The target is a polymerase beta nucleotidyltransferase domain-containing protein from the Bacteroidota/Chlorobiota group, possibly represented here by a single domain. Its binding site combined the face of a helix with a neighbouring strand and loops.

Target sequence: MSDPYASYRATMRRRGEQARREQERRRRRARTTARRVAAYLRRTYGADRVVLFGSIAGEEIPLGPRSDIDLAVWGLDAADYFEAVARVQDEAAPFPVDLVRIEQCPESLRNVIQREGREL

The binder was a 120-residue nanobody, which began as: QVQLVESGGGLVQAGGSLRLSCAASGFTISDYDMGWYRQAPGKQRELVAAILSDGSTKYADFVEGRFTISRGNAKNTVYLQMNSLSVEDTAVYYCATFGISYDDPRGNYWGQGTQVTVSS

Here is the predicted structure of the unmutated complex.
Amino acid sequence: MSDPYASYRATMRRRGEQARREQERRRRRARTTARRVAAYLRRTYGADRVVLFGSIAGEEIPLGPRSDIDLAVWGLDAADYFEAVARVQDEAAPFPVDLVRIEQCPESLRNVIQREGREL
Amino acid sequence: QVQLVESGGGLVQAGGSLRLSCAASGFTISDYDMGWYRQAPGKQRELVAAILSDGSTKYADFVEGRFTISRGNAKNTVYLQMNSLSVEDTAVYYCATFGISYDDPRGNYWGQGTQVTVSS
């Protein structure tokens, strides 16, 4: 009477659709959070420019263990960096944040930021 | 895989001393900037001390003179020697590392923390 394979296939399709929508919602929340952190860095530390890069900045990379918010910052004083790292974690919770000062950034990473980054 | 494991916390009387250790695996500590942070209940996480890859150190104003950050490269471990402890030093102490490359996912990594409780 019932086809157990048909029911199974329908369940798998629904799970895939739900996972995709959840990823889209998470990416939106992460990007909104990244904009808030960028404003905080400008306001509190006088940062000149903040760029989002990495998996959150992209549109087709699935989010997973690499779903940190990756931020490159211009004009953050070296003396303020270690404090700012702690403060952005608080501002971005529950999302983890990697904060990179462009002034001490290796050329390979600078090229990734240039190519894939999204100005905030 | 990067791991940071803090140890050496505990209960100590005011005026006493503790030595915290942060054992690192998955990377060489002398290649990176390392830091100790602390967080008391209901407070923001704050920098205590940092040791840069070039060996220079930075201390928060409130701990200058009482604490010493150092590293033991042979044991791949960062230390925080804490002397003249007071009740205000009660907190969970966290070790952190700071990556400088997009290709190296060891960006801002945190340990699980070790509790320090100073009794009066």

Numbering is sequential along each chain and follows no antibody scheme. Initially, the nanobody's framework and all three binding loops (CDRs) gathered around target Phe82 on the helix, while CDR3 also reached target Asp98 and Leu99 on the strand. All structures and outcomes were computed, and nothing was measured in a laboratory.

## Candidate 1: positions 33 and 58

Asp33→Ile in CDR1 and Lys58→Asn in CDR2 replaced residues that lay against target Phe82. The pair scored far below the starting design. No reliable bound arrangement emerged, and neither mutation could be blamed individually.

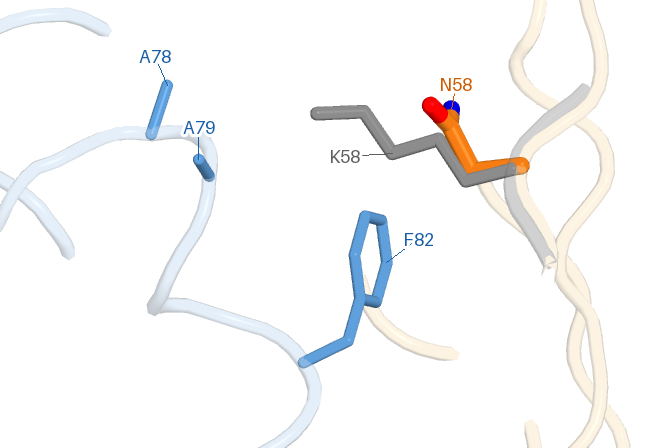
Lys58→Asn is overlaid on the earlier pose, with the old side chain gray, the new one orange, and target Ala78, Ala79 and Phe82 blue. The close-ups each come from a single predicted structure, whose polar contacts are dashed; the text follows the consensus of the predictions, so the two can differ.

## Candidate 2: position 98

Phe98→Arg changed a CDR3 ring nestled against target Tyr81, Phe82 and Val85. The calculation strongly disfavored it. The nanobody could not be placed with confidence, plausibly because burying a charge among hydrophobic side chains is costly.

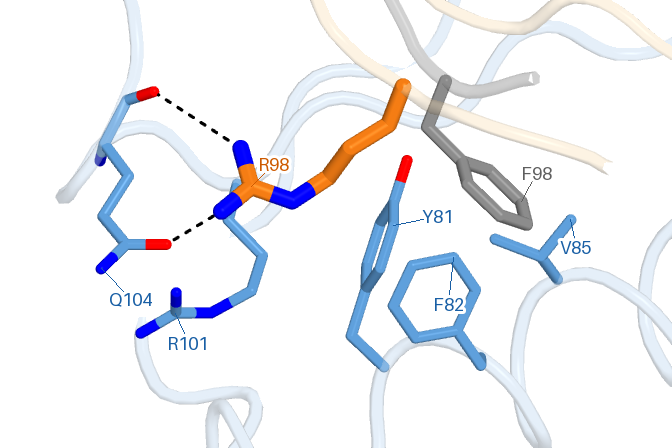
Phe98→Arg is shown with target Tyr81, Phe82 and Val85.

## Candidate 3: position 108

Asn108→Arg altered a CDR3 residue that hydrogen-bonded to target Asp98 through its backbone and also bonded to the backbone of target Leu99. It underperformed in silico. Its placement was uncertain, though arginine may have been too long or too charged to fit beside the strand.

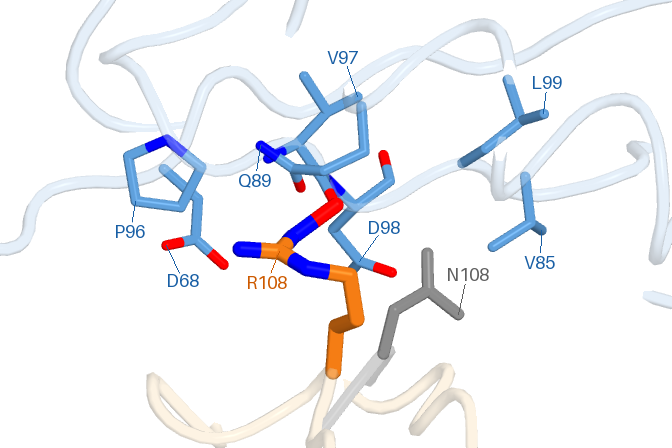
Asn108→Arg appears near target Val85, Asp98 and Leu99.

## Candidate 4: positions 107 and 108

Gly107→Ala changed a CDR3 residue that only grazed target Asp98, and Asn108→Glu replaced its strand-bonded neighbour. The predicted loss was large, so the starting design remained the running best. Repulsion between glutamate and target Asp98 was possible, but there was no dependable pose to check.

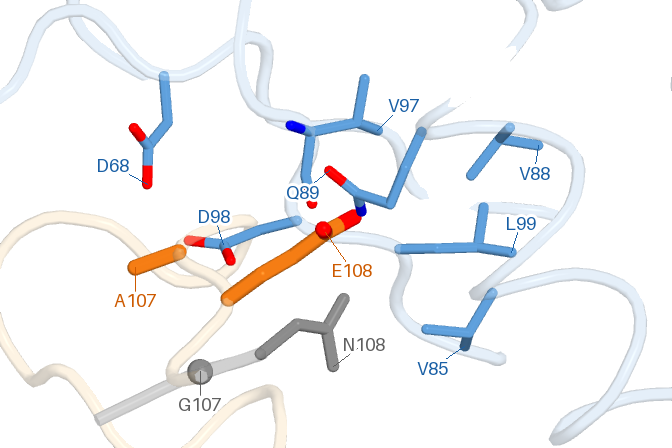
Gly107→Ala and Asn108→Glu are overlaid on the earlier pose near target Val85, Asp98 and Leu99.

## Candidate 5: positions 58 and 107

Lys58→Ile, beside target Phe82, was combined with Gly107→Tyr, at the edge of target Asp98. This candidate outperformed the start in silico and became the running best.

Binder Ile58 covered target Ala78, Ala79 and Phe82. Binder Tyr107 lay against target Asp98, Val100 and Leu109, with a backbone hydrogen bond to the aspartate, while framework Tyr37 gained contact with target Val85. Both mutations plausibly buried more nonpolar surface, but their contributions were not separated.

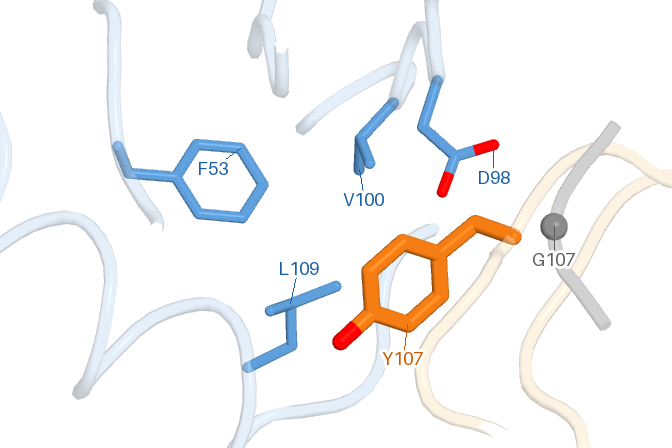
Gly107→Tyr is shown among target Phe53, Asp98, Val100 and Leu109.

## Candidate 6: position 105

Pro105→Gly removed a CDR3 proline that scarcely reached target Asp98. The calculation favored it, and it was carried forward. The glycine only skimmed target Asp68, Asp70 and Asp98, so contacts did not explain the gain. Proline restricts backbone angles, and releasing them may have helped the loop settle.

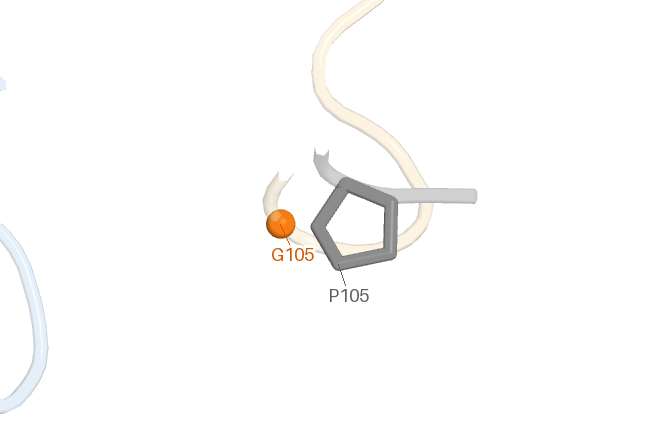
Pro105→Gly is shown with no target residue near enough to draw.

## Candidate 7: position 107

Tyr107→Arg replaced a ring that touched target Asp98, Val100 and Leu109 and now hydrogen-bonded to the backbone of target Gln104. The variant was predicted to bind more weakly. Arginine formed a salt bridge with target Asp70 and touched target Phe53, Val100 and Leu109, but lost the Gln104 bond. The new charge pair apparently could not make up for the tyrosine.

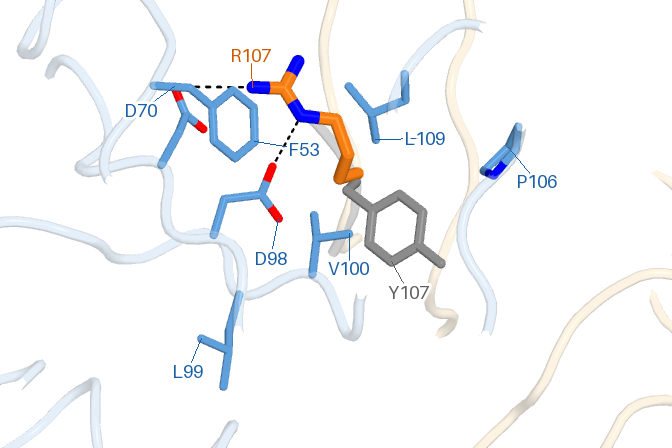
Tyr107→Arg appears with target Phe53, Asp70, Val100 and Leu109.

## Candidate 8: positions 52 and 108

Leu52→Phe enlarged a CDR2 contact with target Phe82, while Asn108→Met replaced a residue then hydrogen-bonded to target Tyr81, Asp98 and Leu99. The pair scored about level with the running best and was not kept. Binder Phe52 also reached target Ala78 and Ala79, but Met108 lost those hydrogen bonds and binder Ile58 left target Phe82. Gains and losses may have cancelled.

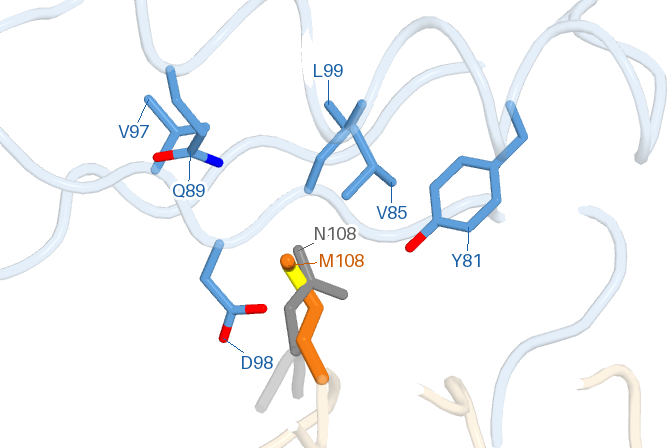
Asn108→Met is shown beside target Tyr81, Asp98 and Leu99.

## Candidate 9: position 108

Asn108→Ile exchanged the same hydrogen-bonding residue for a branched hydrophobic one. This brought a predicted gain and a new running best. Isoleucine kept the backbone bond to target Asp98 and fitted against target Val85 and Leu99. Nonpolar packing between helix and strand seemed to be worth more than asparagine's other hydrogen bonds.

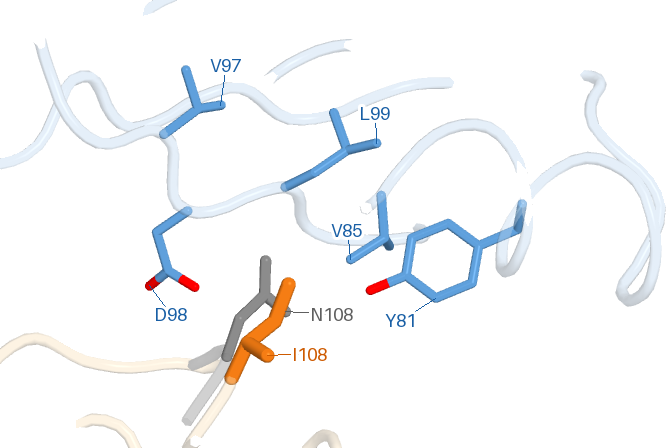
Asn108→Ile appears among target Tyr81, Val85, Asp98 and Leu99.

## Candidate 10: positions 58 and 107

Ile58→Met changed the contact with target Ala78, Ala79 and Phe82. Tyr107→Phe removed the hydroxyl from a residue touching target Val100 and Cys105 and bonded to target Gln104. Together they scored below the running best. Methionine missed target Ala78, and phenylalanine could not make the Gln104 bond; either loss could have mattered.

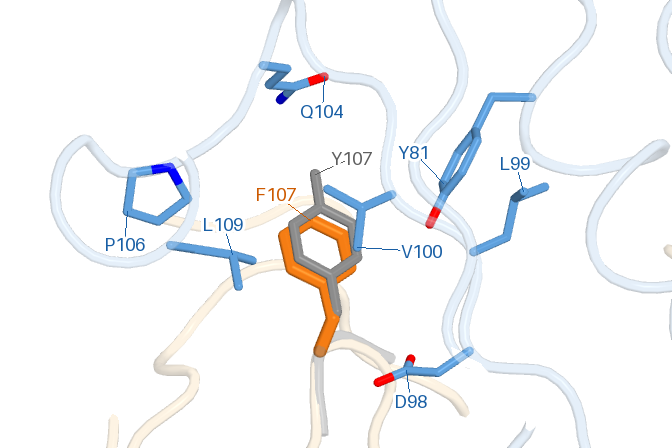
Tyr107→Phe is shown with target Val100, Gln104 and Leu109.

## Candidate 11: positions 98 and 99

Phe98→Pro replaced the ring on the target helix, and Gly99→Ile changed a residue that brushed target Pro106. The candidate underperformed badly in silico. Proline retained target Tyr81 and Phe82 but lost Val85, and isoleucine found no stable partner. Other CDR3 contacts shifted too, suggesting a distorted loop.

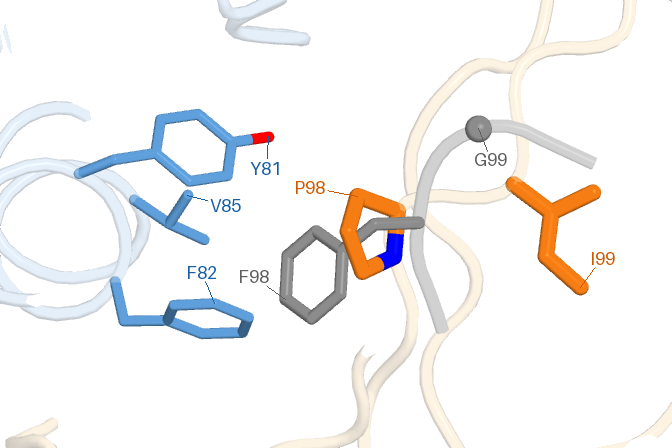
Phe98→Pro and Gly99→Ile appear beside target Tyr81, Phe82 and Val85.

## Candidate 12: position 107

Tyr107→Glu put an acid where the ring had met target Val100, Gln104 and Cys105. Predicted binding was much weaker. Glutamate kept the backbone bond to target Asp98 but lost target Gln104 and Cys105. Its charge probably sat poorly near target Asp70 and Asp98, which would fit the milder penalty for arginine.

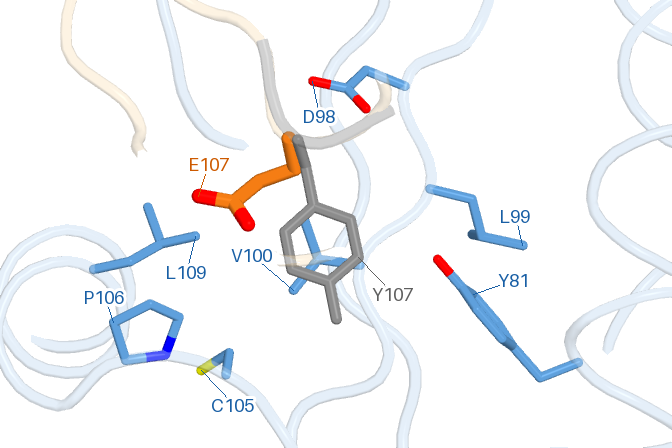
Tyr107→Glu is shown with target Asp98, Val100, Cys105 and Leu109.

## Candidate 13: positions 98 and 107

Phe98→Pro and Tyr107→Gly removed the rings facing the target's helix and strand, respectively. The result fell far below the running best in the calculation. Proline still touched the helix, but glycine's backbone bonded to target Asp68 instead of Asp98, and binder Ile108 lost its hold on target Asp98 and Leu99. The loop appeared to have slipped off the strand.

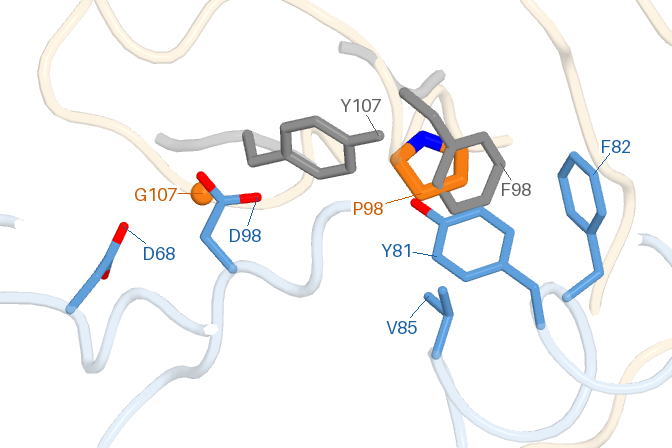
Phe98→Pro and Tyr107→Gly appear near target Asp68, Phe82 and Asp98, with the old binder overlaid on the new pose.

## Candidate 14: position 108

Ile108→Leu moved the branch point of the side chain resting on target Val85 and Leu99. The calculation disfavored it. Leucine kept target Val85 and the backbone bond to target Asp98 but missed Leu99, suggesting that shape mattered as well as hydrophobicity.

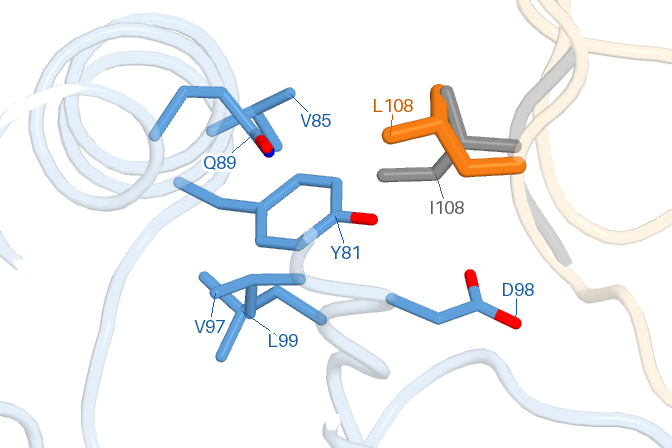
Ile108→Leu is shown beside target Val85, Asp98 and Leu99.

## Candidate 15: positions 53 and 98

Ser53→Leu altered a CDR2 residue in faint contact with target Gln104, and Phe98→Lys replaced the ring on target Tyr81, Phe82 and Val85. A large predicted loss followed. Leucine made no lasting contact, and lysine retained only target Tyr81. Given the earlier arginine result, losing binder Phe98 was the likelier cause, though it was not isolated here.

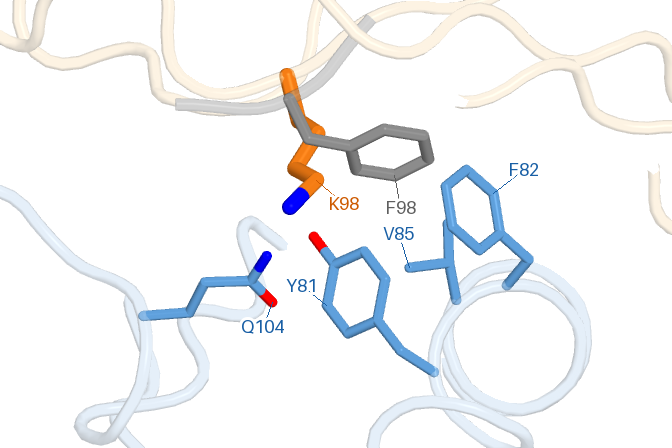
Phe98→Lys appears with target Tyr81, Phe82 and Val85.

## Candidate 16: positions 58 and 108

Ile58→Lys restored lysine beside target Ala78, Ala79 and Phe82, while Ile108→Val shortened the side chain on target Val85 and Leu99. The pair was heavily disfavored by the calculation. Lysine touched only target Ala79, and valine kept only its backbone bond, so thinner packing at either site may have been responsible.

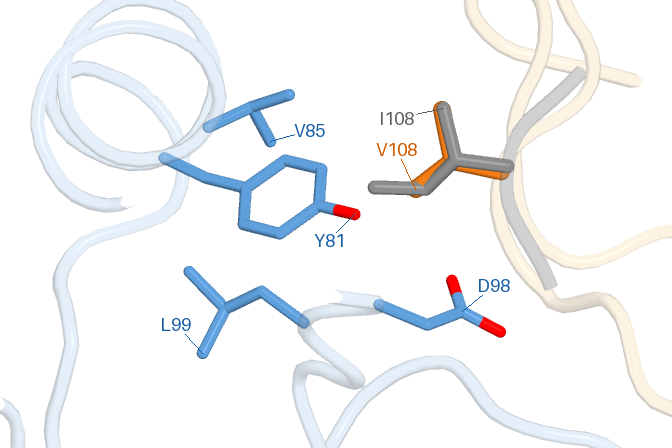
Ile108→Val is shown near target Tyr81, Val85, Asp98 and Leu99.

## Candidate 17: positions 58 and 108

Ile58→Leu and Ile108→Ala changed the same contacts with the target's helix and strand. This candidate scored below the running best. Leucine reached only target Ala79, and alanine hardly met target Asp98. Lost packing was again plausible, but the contacts did not clearly explain why this pair suffered less than the previous one.

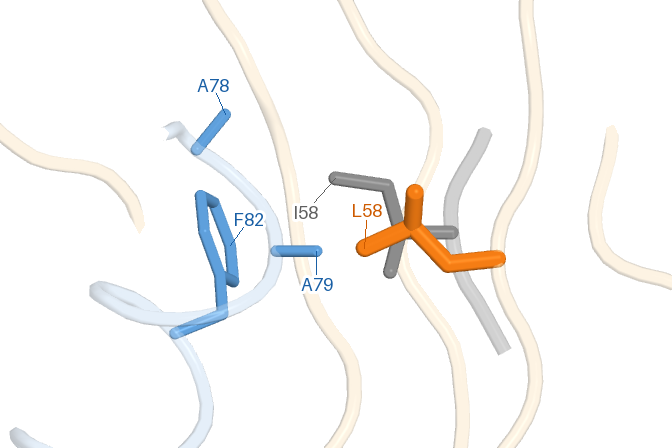
Ile58→Leu appears beside target Ala78, Ala79 and Phe82.

## Candidate 18: position 102

Tyr102→Met replaced a CDR3 ring that leaned on target Phe53 and Leu109 and hydrogen-bonded to target Asp70. The prediction was essentially unchanged, and tyrosine was retained. Methionine had no consistent partner, but binder Ser101 picked up target Pro106 and binder Tyr107 reached target Leu109, perhaps compensating.

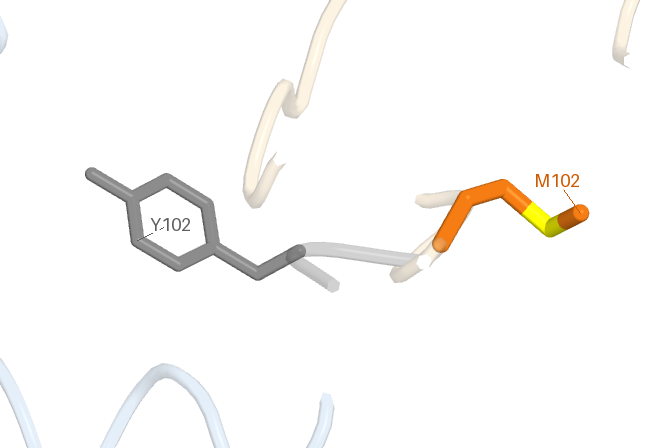
Tyr102→Met is shown with the old binder overlaid on the new pose and no target residue near enough to draw.

## The overall best and what the target favored

Candidate 9 was the overall best, carrying Lys58→Ile, Pro105→Gly, Gly107→Tyr and Asn108→Ile. It scored far above the start, with a confidently predicted interface.

Its sequence was: QVQLVESGGGLVQAGGSLRLSCAASGFTISDYDMGWYRQAPGKQRELVAAILSDGSTIYADFVEGRFTISRGNAKNTVYLQMNSLSVEDTAVYYCATFGISYDDGRYIYWGQGTQVTVSS

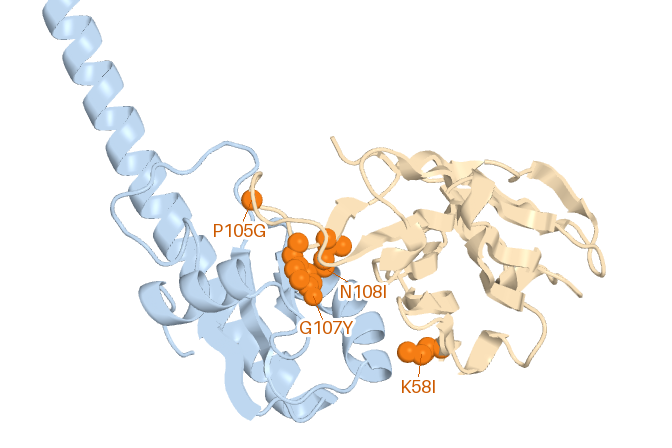
The final complex shows the target in pale blue and the binder in pale orange, with side chains that differ from the start as orange spheres.

The predictions favored a largely hydrophobic enclosure for the target helix. Binder position 98 did best as phenylalanine against target Tyr81, Phe82 and Val85, and the best design had isoleucine at 58 across target Ala78, Ala79 and Phe82. Binder Asp33, Tyr37, Gln44, Leu47, Ala50, Leu52 and Trp110 completed this face, though none was tested alone.

Along the target strand, the predictions favored backbone hydrogen bonds to Asp98 from binder positions 107 and 108. Tyrosine suited 107, with a ring for target Val100 and a hydroxyl for the target Gln104 backbone, and isoleucine suited 108, spanning target Val85 and Leu99. Glycine was preferred to proline at binder position 105, while 102 tolerated methionine.

By the same calculations, the changes to avoid were charged side chains at binder positions 98, 107 and 108, removal of the rings at 98 or 107, and substitutions that thinned the packing at 58 and 108.